# Minibinder variants against the acetyltransferase WcaF

The target is WcaF, a colanic acid biosynthesis acetyltransferase from a Phycisphaerales bacterium. The site is a largely hydrophobic helical surface beside a loop rich in proline and arginine.

Target sequence: MTSPLSSSISDAVKPGNASTAGVPTPSGPNAPNGQYFQQLDLCAPSPYPRSWYVRKALWAVVQTLLFRPSPRRLMGFRIWLVNRFGGRVDRTCVLRPSCKITHPWLLTMGPYATLAENVTVYNLGPISIGPHTVISQNVHLCNGTHDYRDRSLPLVCPTMTIGGGVWVCADAFVGPGVTIGDNTIVAARAVVTKDAPSNSILGGNPARVLRERPAPTK

Starting minibinder, 89 residues in three helices: GNAMQNFIQLIRNGIERLREMVENDAPAEEAIEFVKMLQKQSEEVVKEHGDEDNYSDEELEEIEKAFKEFPEEWMELLDKIAEKYVAEQ

Predicted starting complex, target first:
Amino acid sequence: MTSPLSSSISDAVKPGNASTAGVPTPSGPNAPNGQYFQQLDLCAPSPYPRSWYVRKALWAVVQTLLFRPSPRRLMGFRIWLVNRFGGRVDRTCVLRPSCKITHPWLLTMGPYATLAENVTVYNLGPISIGPHTVISQNVHLCNGTHDYRDRSLPLVCPTMTIGGGVWVCADAFVGPGVTIGDNTIVAARAVVTKDAPSNSILGGNPARVLRERPAPTK
Amino acid sequence: GNAMQNFIQLIRNGIERLREMVENDAPAEEAIEFVKMLQKQSEEVVKEHGDEDNYSDEELEEIEKAFKEFPEEWMELLDKIAEKYVAEQ
């Protein structure tokens, strides 16, 4: 069943230049009626300087050859590697070898913070993680997106800030540019797409504040 | 044999080969292609035998000692390759 709006819209959108049938043509503005909302052939400019791509390639190699195969208890070794590539990870942190870190130079971690097994740090922009924060297994810190309002779909590289004393439970997703306040719990499999206040328990998809986190009693 | 020991030997041989390339002033792109090949080989070796729970404490100590040997020279060689690559652009 079609709506009246659907009929009106089809009348307003005419096919583009009819140079198309049976003849190979370059893609671009003359594609039929501009049917697609994305035009990746416009090639949005990179947000990064050229030197970062060399460093990124080298880190990918080092992560595969040295970081990921390292024994689990060599925490200092993995921290040293990340910091050698420009990271700011405190020496007391825990980085499990199965973590995947996209850009070490955009990662800051305060004392006693943990990246557990299979955590993905997808940091196209800076991620900071406060002290005593636990990022549990399989969590995805997804700090990169695209601007879908621009046909070239350019990368957007915001800043994500996770406070101190936070517990991001297993399999949760934290979306681009989110700020999570101190002492907040993000429940398992929650999908956090907006900023979260301090001292809270979040859950769901999309995540919302479920209740205030009670102060510890021991 | 032991997959982690095979991995360690692969990395040691890789360091030796890469050192030779740097000392002989090989083009940066050749060194980069070698490192990519090494990375692919290491993924296959580690995939076959990557669970450290299968190793004794003594085996783990030997592996950990080897990993502590690698980083200074690896990082030095990679820095030189990166610098040479930028210069050759």
């Amino acid at each position: 069943m079609t709506s009246p709006l659907s009929s009106s819209i089809s009348d307003a959108v005419k096919p583009g230049n009819a140079s198309t049938a049976g003849v190979p043509t370059p893609s671009g503005p003359n594609a039929p009626n501009g049917q697609y909302f994305q035009q990746l052939d416009l090639c949005a400019p990179s947000p990064y300087p050229r030197s970062w791509y060399v460093r990124k390639a080298l880190w990918a190699v080092v992560q595969t050859l040295l970081f990921r195969p390292s024994p689990r208890r060599l925490m200092g070794f993995r921290i040293w590697l990340v910091n050698r590539f420009g990271g700011r990870v405190d020496r007391t942190c825990v980085l499990r070898p199965s973590c995947k870190i996209t850009h070490p130079w955009l990662l800051t971690m305060g004392p006693y913070a943990t990246l557990a097994e299979n955590v993905t740090v997808y940091n196209l922009g800076p991620i900071s993680i406060g002290p005593h924060t636990v990022i549990s297994q399989n969590v995805h810190l997804c700090n990169g997106t695209h601007d879908y309002r621009d046909r070239s779909l350019p990368l957007v590289c915001p800043t994500m800030t996770i406070g101190g004393g936070v517990w991001v439970c297993a399999d949760a997703f934290v979306g681009p540019g989110v700020t999570i306040g101190d002492n907040t719990i993000v429940a398992a499999r929650a999908v956090v797409t907006k900023d979260a206040p301090s001292n809270s328990i979040l859950g769901g998809n999309p995540a919302r504040v479920l209740r205030e986190r009670p102060a510890p009693t021991k | 044999g032991n997959a982690m020991q095979n991995f360690i030997q692969l990395i040691r041989n890789g360091i030796e080969r890469l050192r030779e390339m740097v000392e002989n002033d090989a083009p940066a792109e050749e060194a980069i292609e070698f490192v990519k090949m090494l990375q692919k080989q290491s993924e296959e070796v580690v995939k076959e035998h990557g669970d450290e729970d299968n190793y004794s404490d003594e085996e783990l100590e030997e592996i950990e000692k080897a990993f502590k040997e690698f980083p200074e020279e690896w990082m030095e060689l990679l820095d030189k390759i990166a610098e040479k690559y930028v210069a050759e652009q």

All structures here are predictions, and outcomes are computed from their interfaces rather than measured. Each variant is made from, and compared with, the best design so far, called the reference. Substitutions are always in the binder.

## Leucine in place of Trp74

Leucine replaces Trp74, which lies in helix 3 against the target's Leu65 and Leu66. The variant far outperforms the starting design in silico and becomes the reference.

Leu74 only grazes that pair, but the binder shifts. Its Ser42 gains a hydrogen bond to the backbone of target Thr64 and its Met4 reaches target Pro71, while its Gln39 loses a hydrogen bond to Thr64. The bulky indole may have kept the helices from settling against the target.

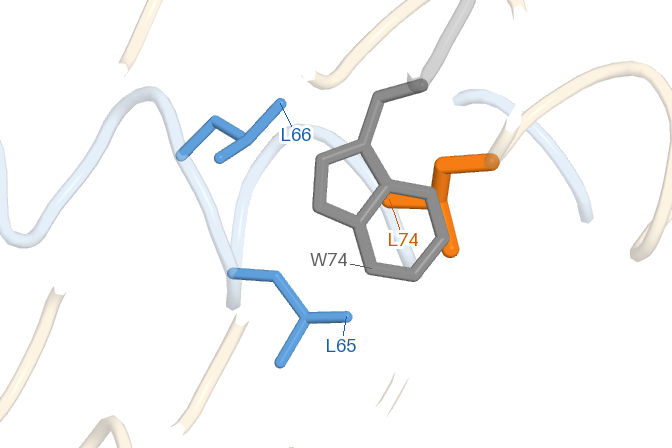
Leucine (orange) in place of Trp74 (gray), with target Leu65 and Leu66 (blue). In every panel, a dashed line is a polar contact in that particular model; the discussion ignores those that don't recur across predictions.

## Glutamate in place of Asp57

Asp57 in helix 3, salt-bridged to the target's Arg73, becomes glutamate. The computed result is about the same, so the reference stays. Glu57 keeps the bridge, suggesting that the flexible arginine accommodates either length of acid.

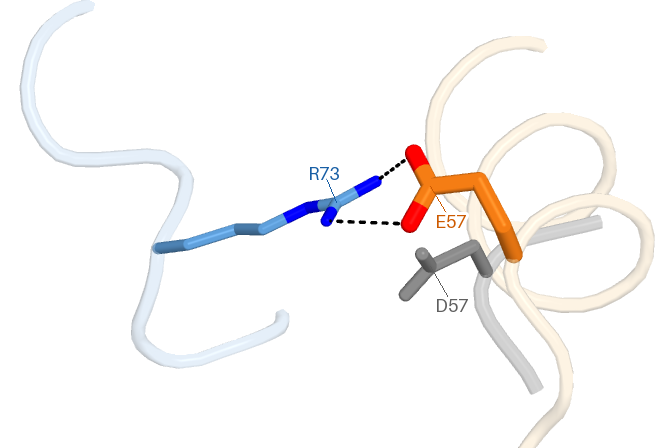
Glutamate in place of Asp57 near target Arg73, with the old binder overlaid on the new pose.

## Glutamine in place of Leu38, proline in place of Ser42

Both substitutions fall in helix 2. Leu38 brushes the target's Leu65, while Ser42 rests on it and hydrogen-bonds to the backbone of target Thr64. In silico, the pair underperforms by a wide margin and is dropped.

Gln38 still brushes Leu65 and Pro42 lies against it, but the hydrogen bond disappears and the binder moves. Proline may distort the helix, and glutamine may suit the nonpolar surroundings poorly; their effects cannot be separated here.

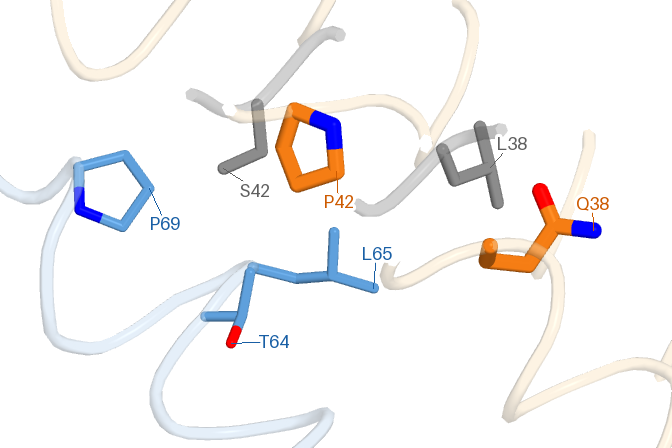
Glutamine in place of Leu38 and proline in place of Ser42, with target Thr64, Leu65 and Pro69.

## Valine in place of Leu38

Leu38, with its light contact to target Leu65, now changes alone to valine. This variant roughly matches the reference and is not kept. Val38 sits against Leu65 in a shifted pose that trades the binder's Ser42 hydrogen bond for one from its Gln39, both to target Thr64. Gains and losses may cancel.

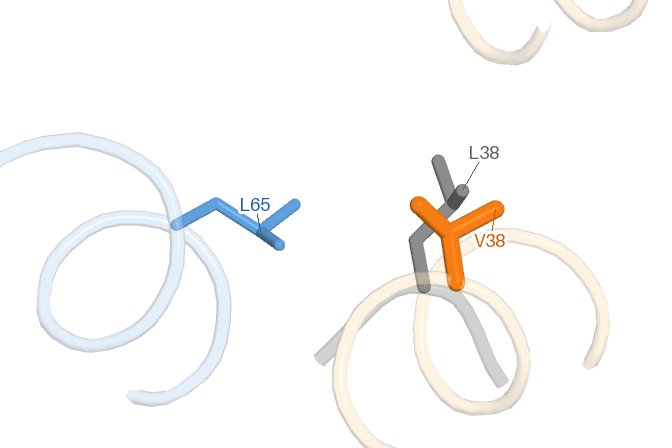
Valine in place of Leu38 beside target Leu65, with the old binder overlaid on the new pose.

## Lysine in place of Gln39, alanine in place of Ser42

In helix 2, Gln39 contacts the target's Val61, Thr64 and Leu65, and Ser42 bonds to the Thr64 backbone. Substituting lysine and alanine makes little difference in silico, and the reference stands.

The binder shifts, leaving Lys39 on Thr64 alone and Ala42 skimming Leu65. The serine's hydrogen bond appears dispensable, so its loss alone is unlikely to explain the result with proline.

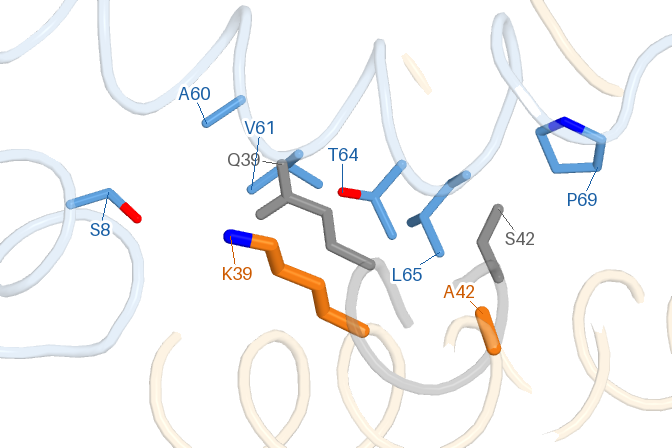
Lysine in place of Gln39 and alanine in place of Ser42, with target residues including Val61, Thr64 and Leu65.

## Glutamine in place of Phe67

Glutamine replaces Phe67, a helix 3 ring set among the target's Leu66, Ser70 and Phe77. The variant underperforms in silico, so phenylalanine stays. Gln67 reaches the same residues, but a polar amide is probably a poorer partner for leucine and phenylalanine, and costs more to remove from water.

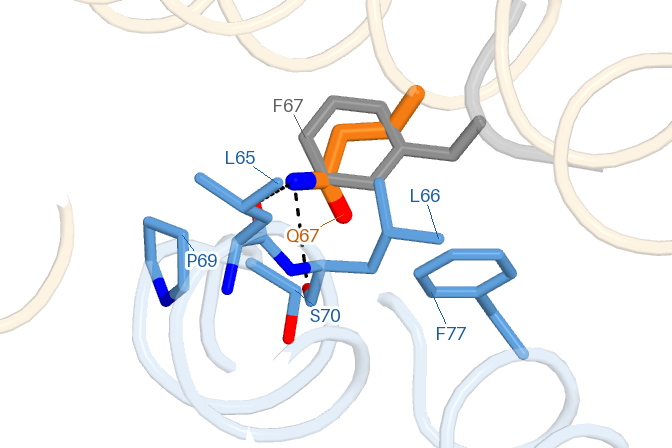
Glutamine in place of Phe67, with target residues including Leu66, Ser70 and Phe77.

## Alanine in place of His49, serine in place of Lys68

His49 in helix 2 has no lasting target contact, whereas Lys68 in helix 3 lies along the target's Phe77 and Trp80. With alanine and serine there, the prediction is essentially unchanged, and neither carries forward. Ala49 also lacks a partner and Ser68 only grazes Phe77, implying that the lysine's packing adds little.

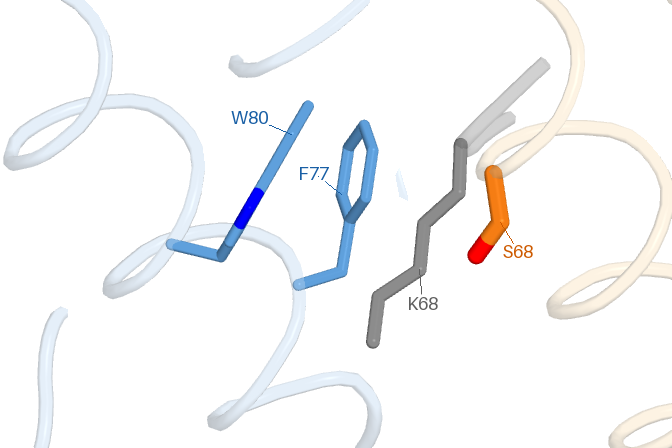
Serine in place of Lys68, with target Phe77 and Trp80.

## Tyrosine in place of Phe7, methionine in place of Val86

Phe7 in helix 1 rests on the target's Pro69, and Val86, late in helix 3, just reaches target Arg50. Together, tyrosine and methionine outperform the reference in silico, and both carry forward.

Tyr7 keeps the Pro69 contact and adds a hydrogen bond to the backbone of target Leu65. The longer Met86 meets the target's Val13, Arg50 and Val54. The gain could come from the added hydroxyl, the wider packing or both.

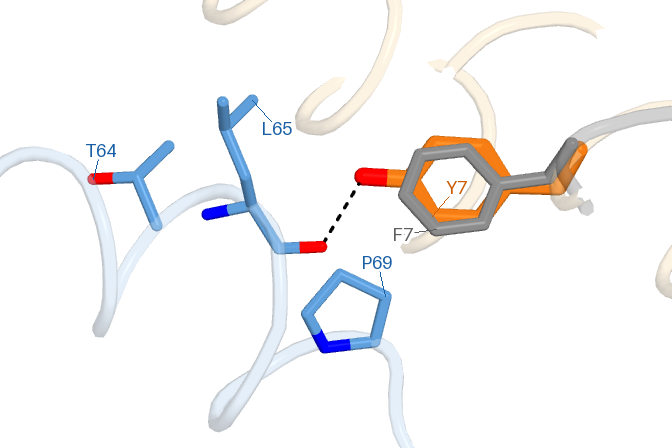
Tyrosine in place of Phe7, with target Thr64, Leu65 and Pro69.

## Phenylalanine in place of Pro71

The binder's Pro71, in helix 3 against target Leu66, Trp80 and Leu81, becomes phenylalanine. This variant outperforms the reference in silico and replaces it.

Phe71 retains those contacts and extends to the target's Val62, Arg84 and Phe85. The ring probably fills a hydrophobic hollow that proline leaves partly empty, and restoring a backbone NH may also steady the helix.

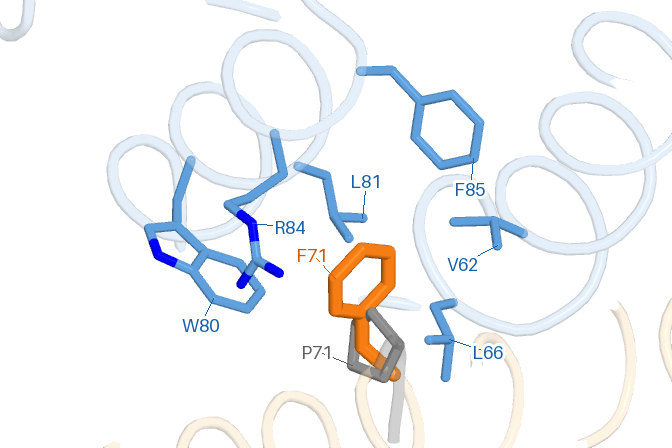
Phenylalanine in place of binder Pro71, with target Val62, Leu66, Trp80, Leu81, Arg84 and Phe85.

## Glutamine in place of Asp51

Glutamine replaces Asp51, a loop residue salt-bridged to the target's Arg68. The result is level with the reference in silico, and aspartate stays. Gln51 hydrogen-bonds to the Arg68 backbone and touches target Pro97, perhaps making up for the lost charge pair.

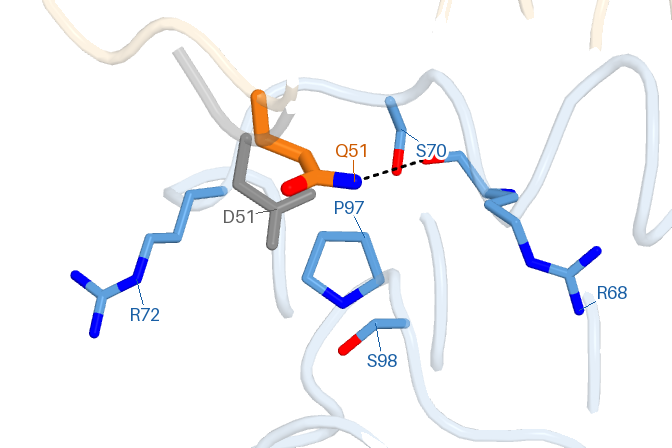
Glutamine in place of Asp51, with target residues including Arg68 and Pro97.

## Methionine in place of Gln39

Gln39 in helix 2, now contacting the target's Val61 and Thr64, becomes methionine. The prediction hardly moves, and the reference holds. Met39 keeps both contacts and adds target Leu65, so extra nonpolar packing here seems to count for little.

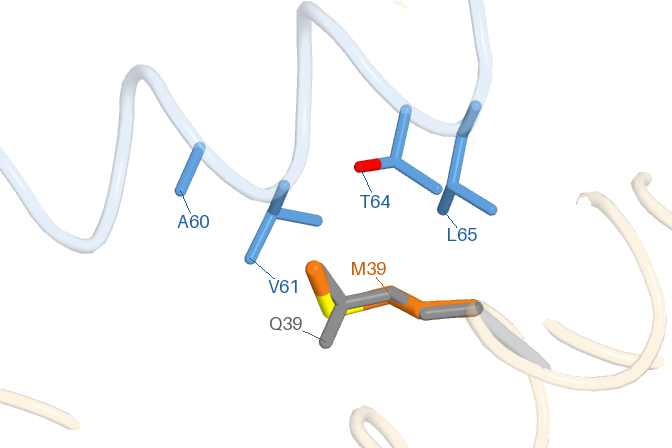
Methionine in place of Gln39, with target Ala60, Val61, Thr64 and Leu65.

## Tryptophan in place of Lys68

Tryptophan replaces Lys68, which runs alongside the target's Phe77 and Trp80. In silico the two designs are comparable, so lysine remains. Trp68 meets the same rings, but binder Phe71 loses touch with target Phe85, which may offset any benefit of aromatic packing.

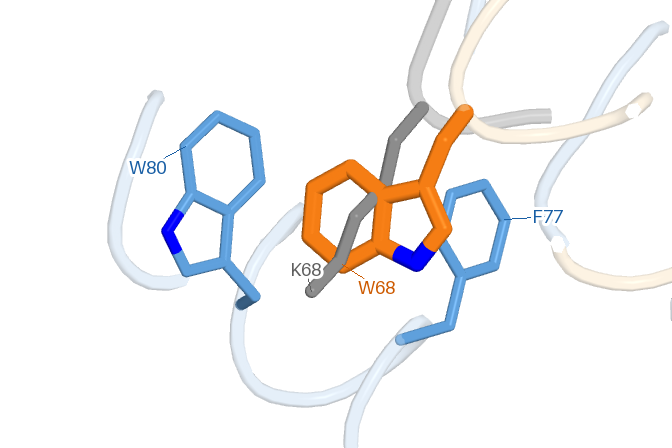
Tryptophan in place of Lys68, with target Phe77 and Trp80.

## Glutamate in place of Gln39, lysine in place of Tyr85

Gln39 touches the target's Val61 and Thr64, while Tyr85 in helix 3 has no consistent partner in this reference. The double substitution performs much like the reference and is set aside. Glu39 keeps the same neighbours and Lys85 stays free, so neither new charge appears to find a counterpart.

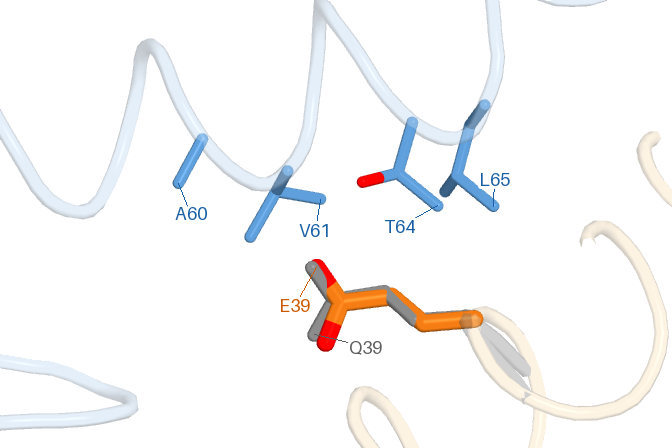
Glutamate in place of Gln39, with target Ala60, Val61, Thr64 and Leu65.

## Glutamine in place of Ile63

Ile63 in helix 3, which leans on the target's Pro71, becomes glutamine. No clear difference emerges in silico, and isoleucine is retained. Gln63 leans on the same proline, suggesting that this contact tolerates a polar side chain.

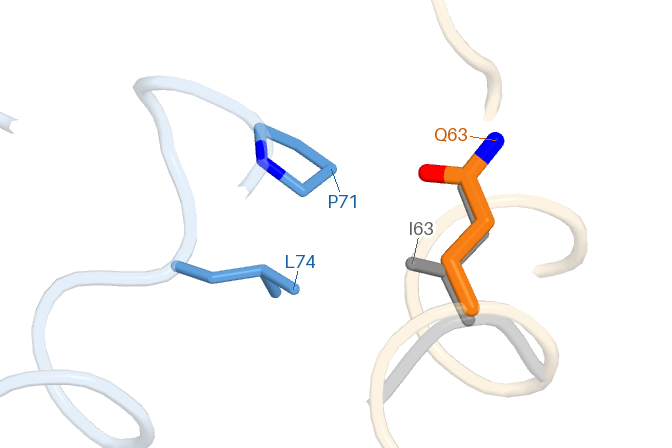
Glutamine in place of Ile63, with target Pro71 and Leu74.

## Alanine in place of Glu48

Alanine replaces Glu48, a helix 2 residue without a persistent target contact. The variant is on a par with the reference, which stays. Ala48 does not engage the target either, and both residues suit a helix, which probably explains the result.

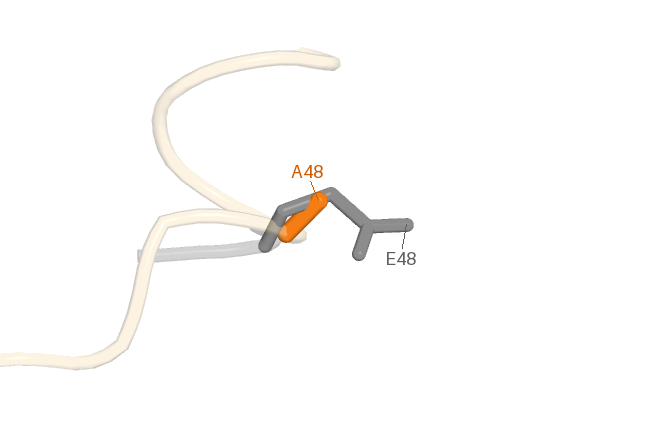
Alanine in place of Glu48, with no target residue near enough to draw.

## Tyrosine in place of Lys68

Lys68, still against the target's Phe77 and Trp80, becomes tyrosine. The computed outcome is about even, leaving the reference unchanged. Tyr68 touches both rings, while binder Glu72 loses its salt bridge to target Arg84. Taken with the serine and tryptophan variants, this suggests that side-chain size matters little here.

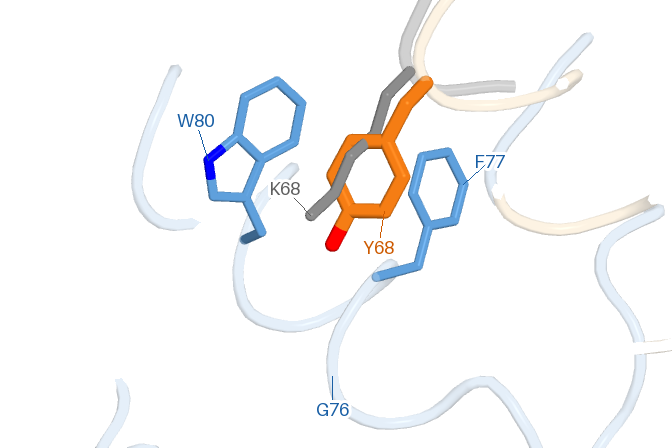
Tyrosine in place of Lys68, with target Gly76, Phe77 and Trp80.

## Leucine in place of Asp51, tyrosine in place of Leu60

Asp51 in the loop pairs with target Arg68, and Leu60 in helix 3 contacts the target's Pro71, Arg73 and Leu74. The variant neither outperforms nor underperforms in silico and is not adopted.

Leu51 exchanges the salt bridge for contact with target Pro69, and Tyr60 keeps the leucine's partners. As with glutamine at position 51, the charge pair seems replaceable.

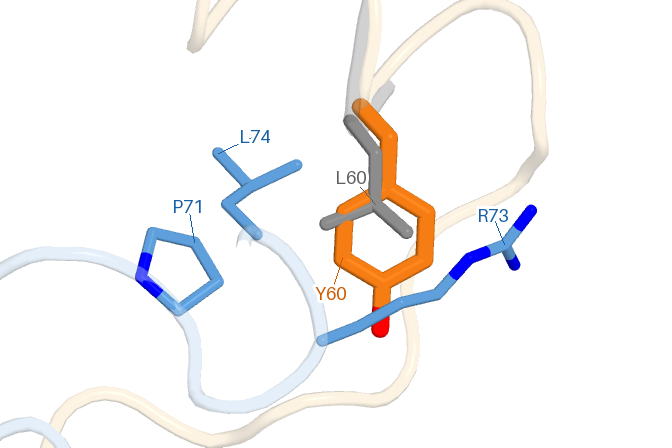
Tyrosine in place of Leu60, with target Pro71, Arg73 and Leu74.

## The final design

The best design overall carries tyrosine in place of Phe7, phenylalanine in place of Pro71, leucine in place of Trp74 and methionine in place of Val86. It far outperforms the start in silico, and its interface is predicted with confidence.

Final sequence: GNAMQNYIQLIRNGIERLREMVENDAPAEEAIEFVKMLQKQSEEVVKEHGDEDNYSDEELEEIEKAFKEFFEELMELLDKIAEKYMAEQ

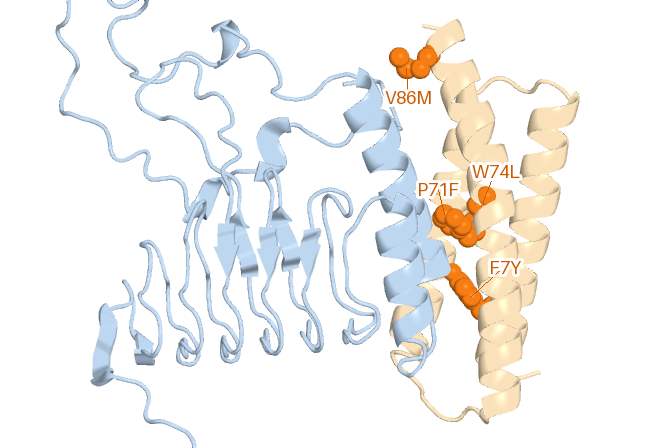
The final complex, with the target pale blue, the binder pale orange and side chains that differ from the start as orange spheres.

## What this target wants from a binder

The predictions favor a hydrophobic face on binder helix 3, sized position by position. Phenylalanines at 67 and 71 cover the patch around target Leu66, Phe77 and Trp80, while 74 does better with leucine than with bulky tryptophan. Binder Tyr7, bonded to the target backbone, and Met86, beside target Arg50, are favored as a pair.

Binder positions 39, 51, 57, 60, 63 and 68 touch the target but accept the substitutions tried without clear gain or loss. The predictions argue against tryptophan at 74, polar glutamine at 67, proline at 71, and proline at 42 combined with glutamine at 38.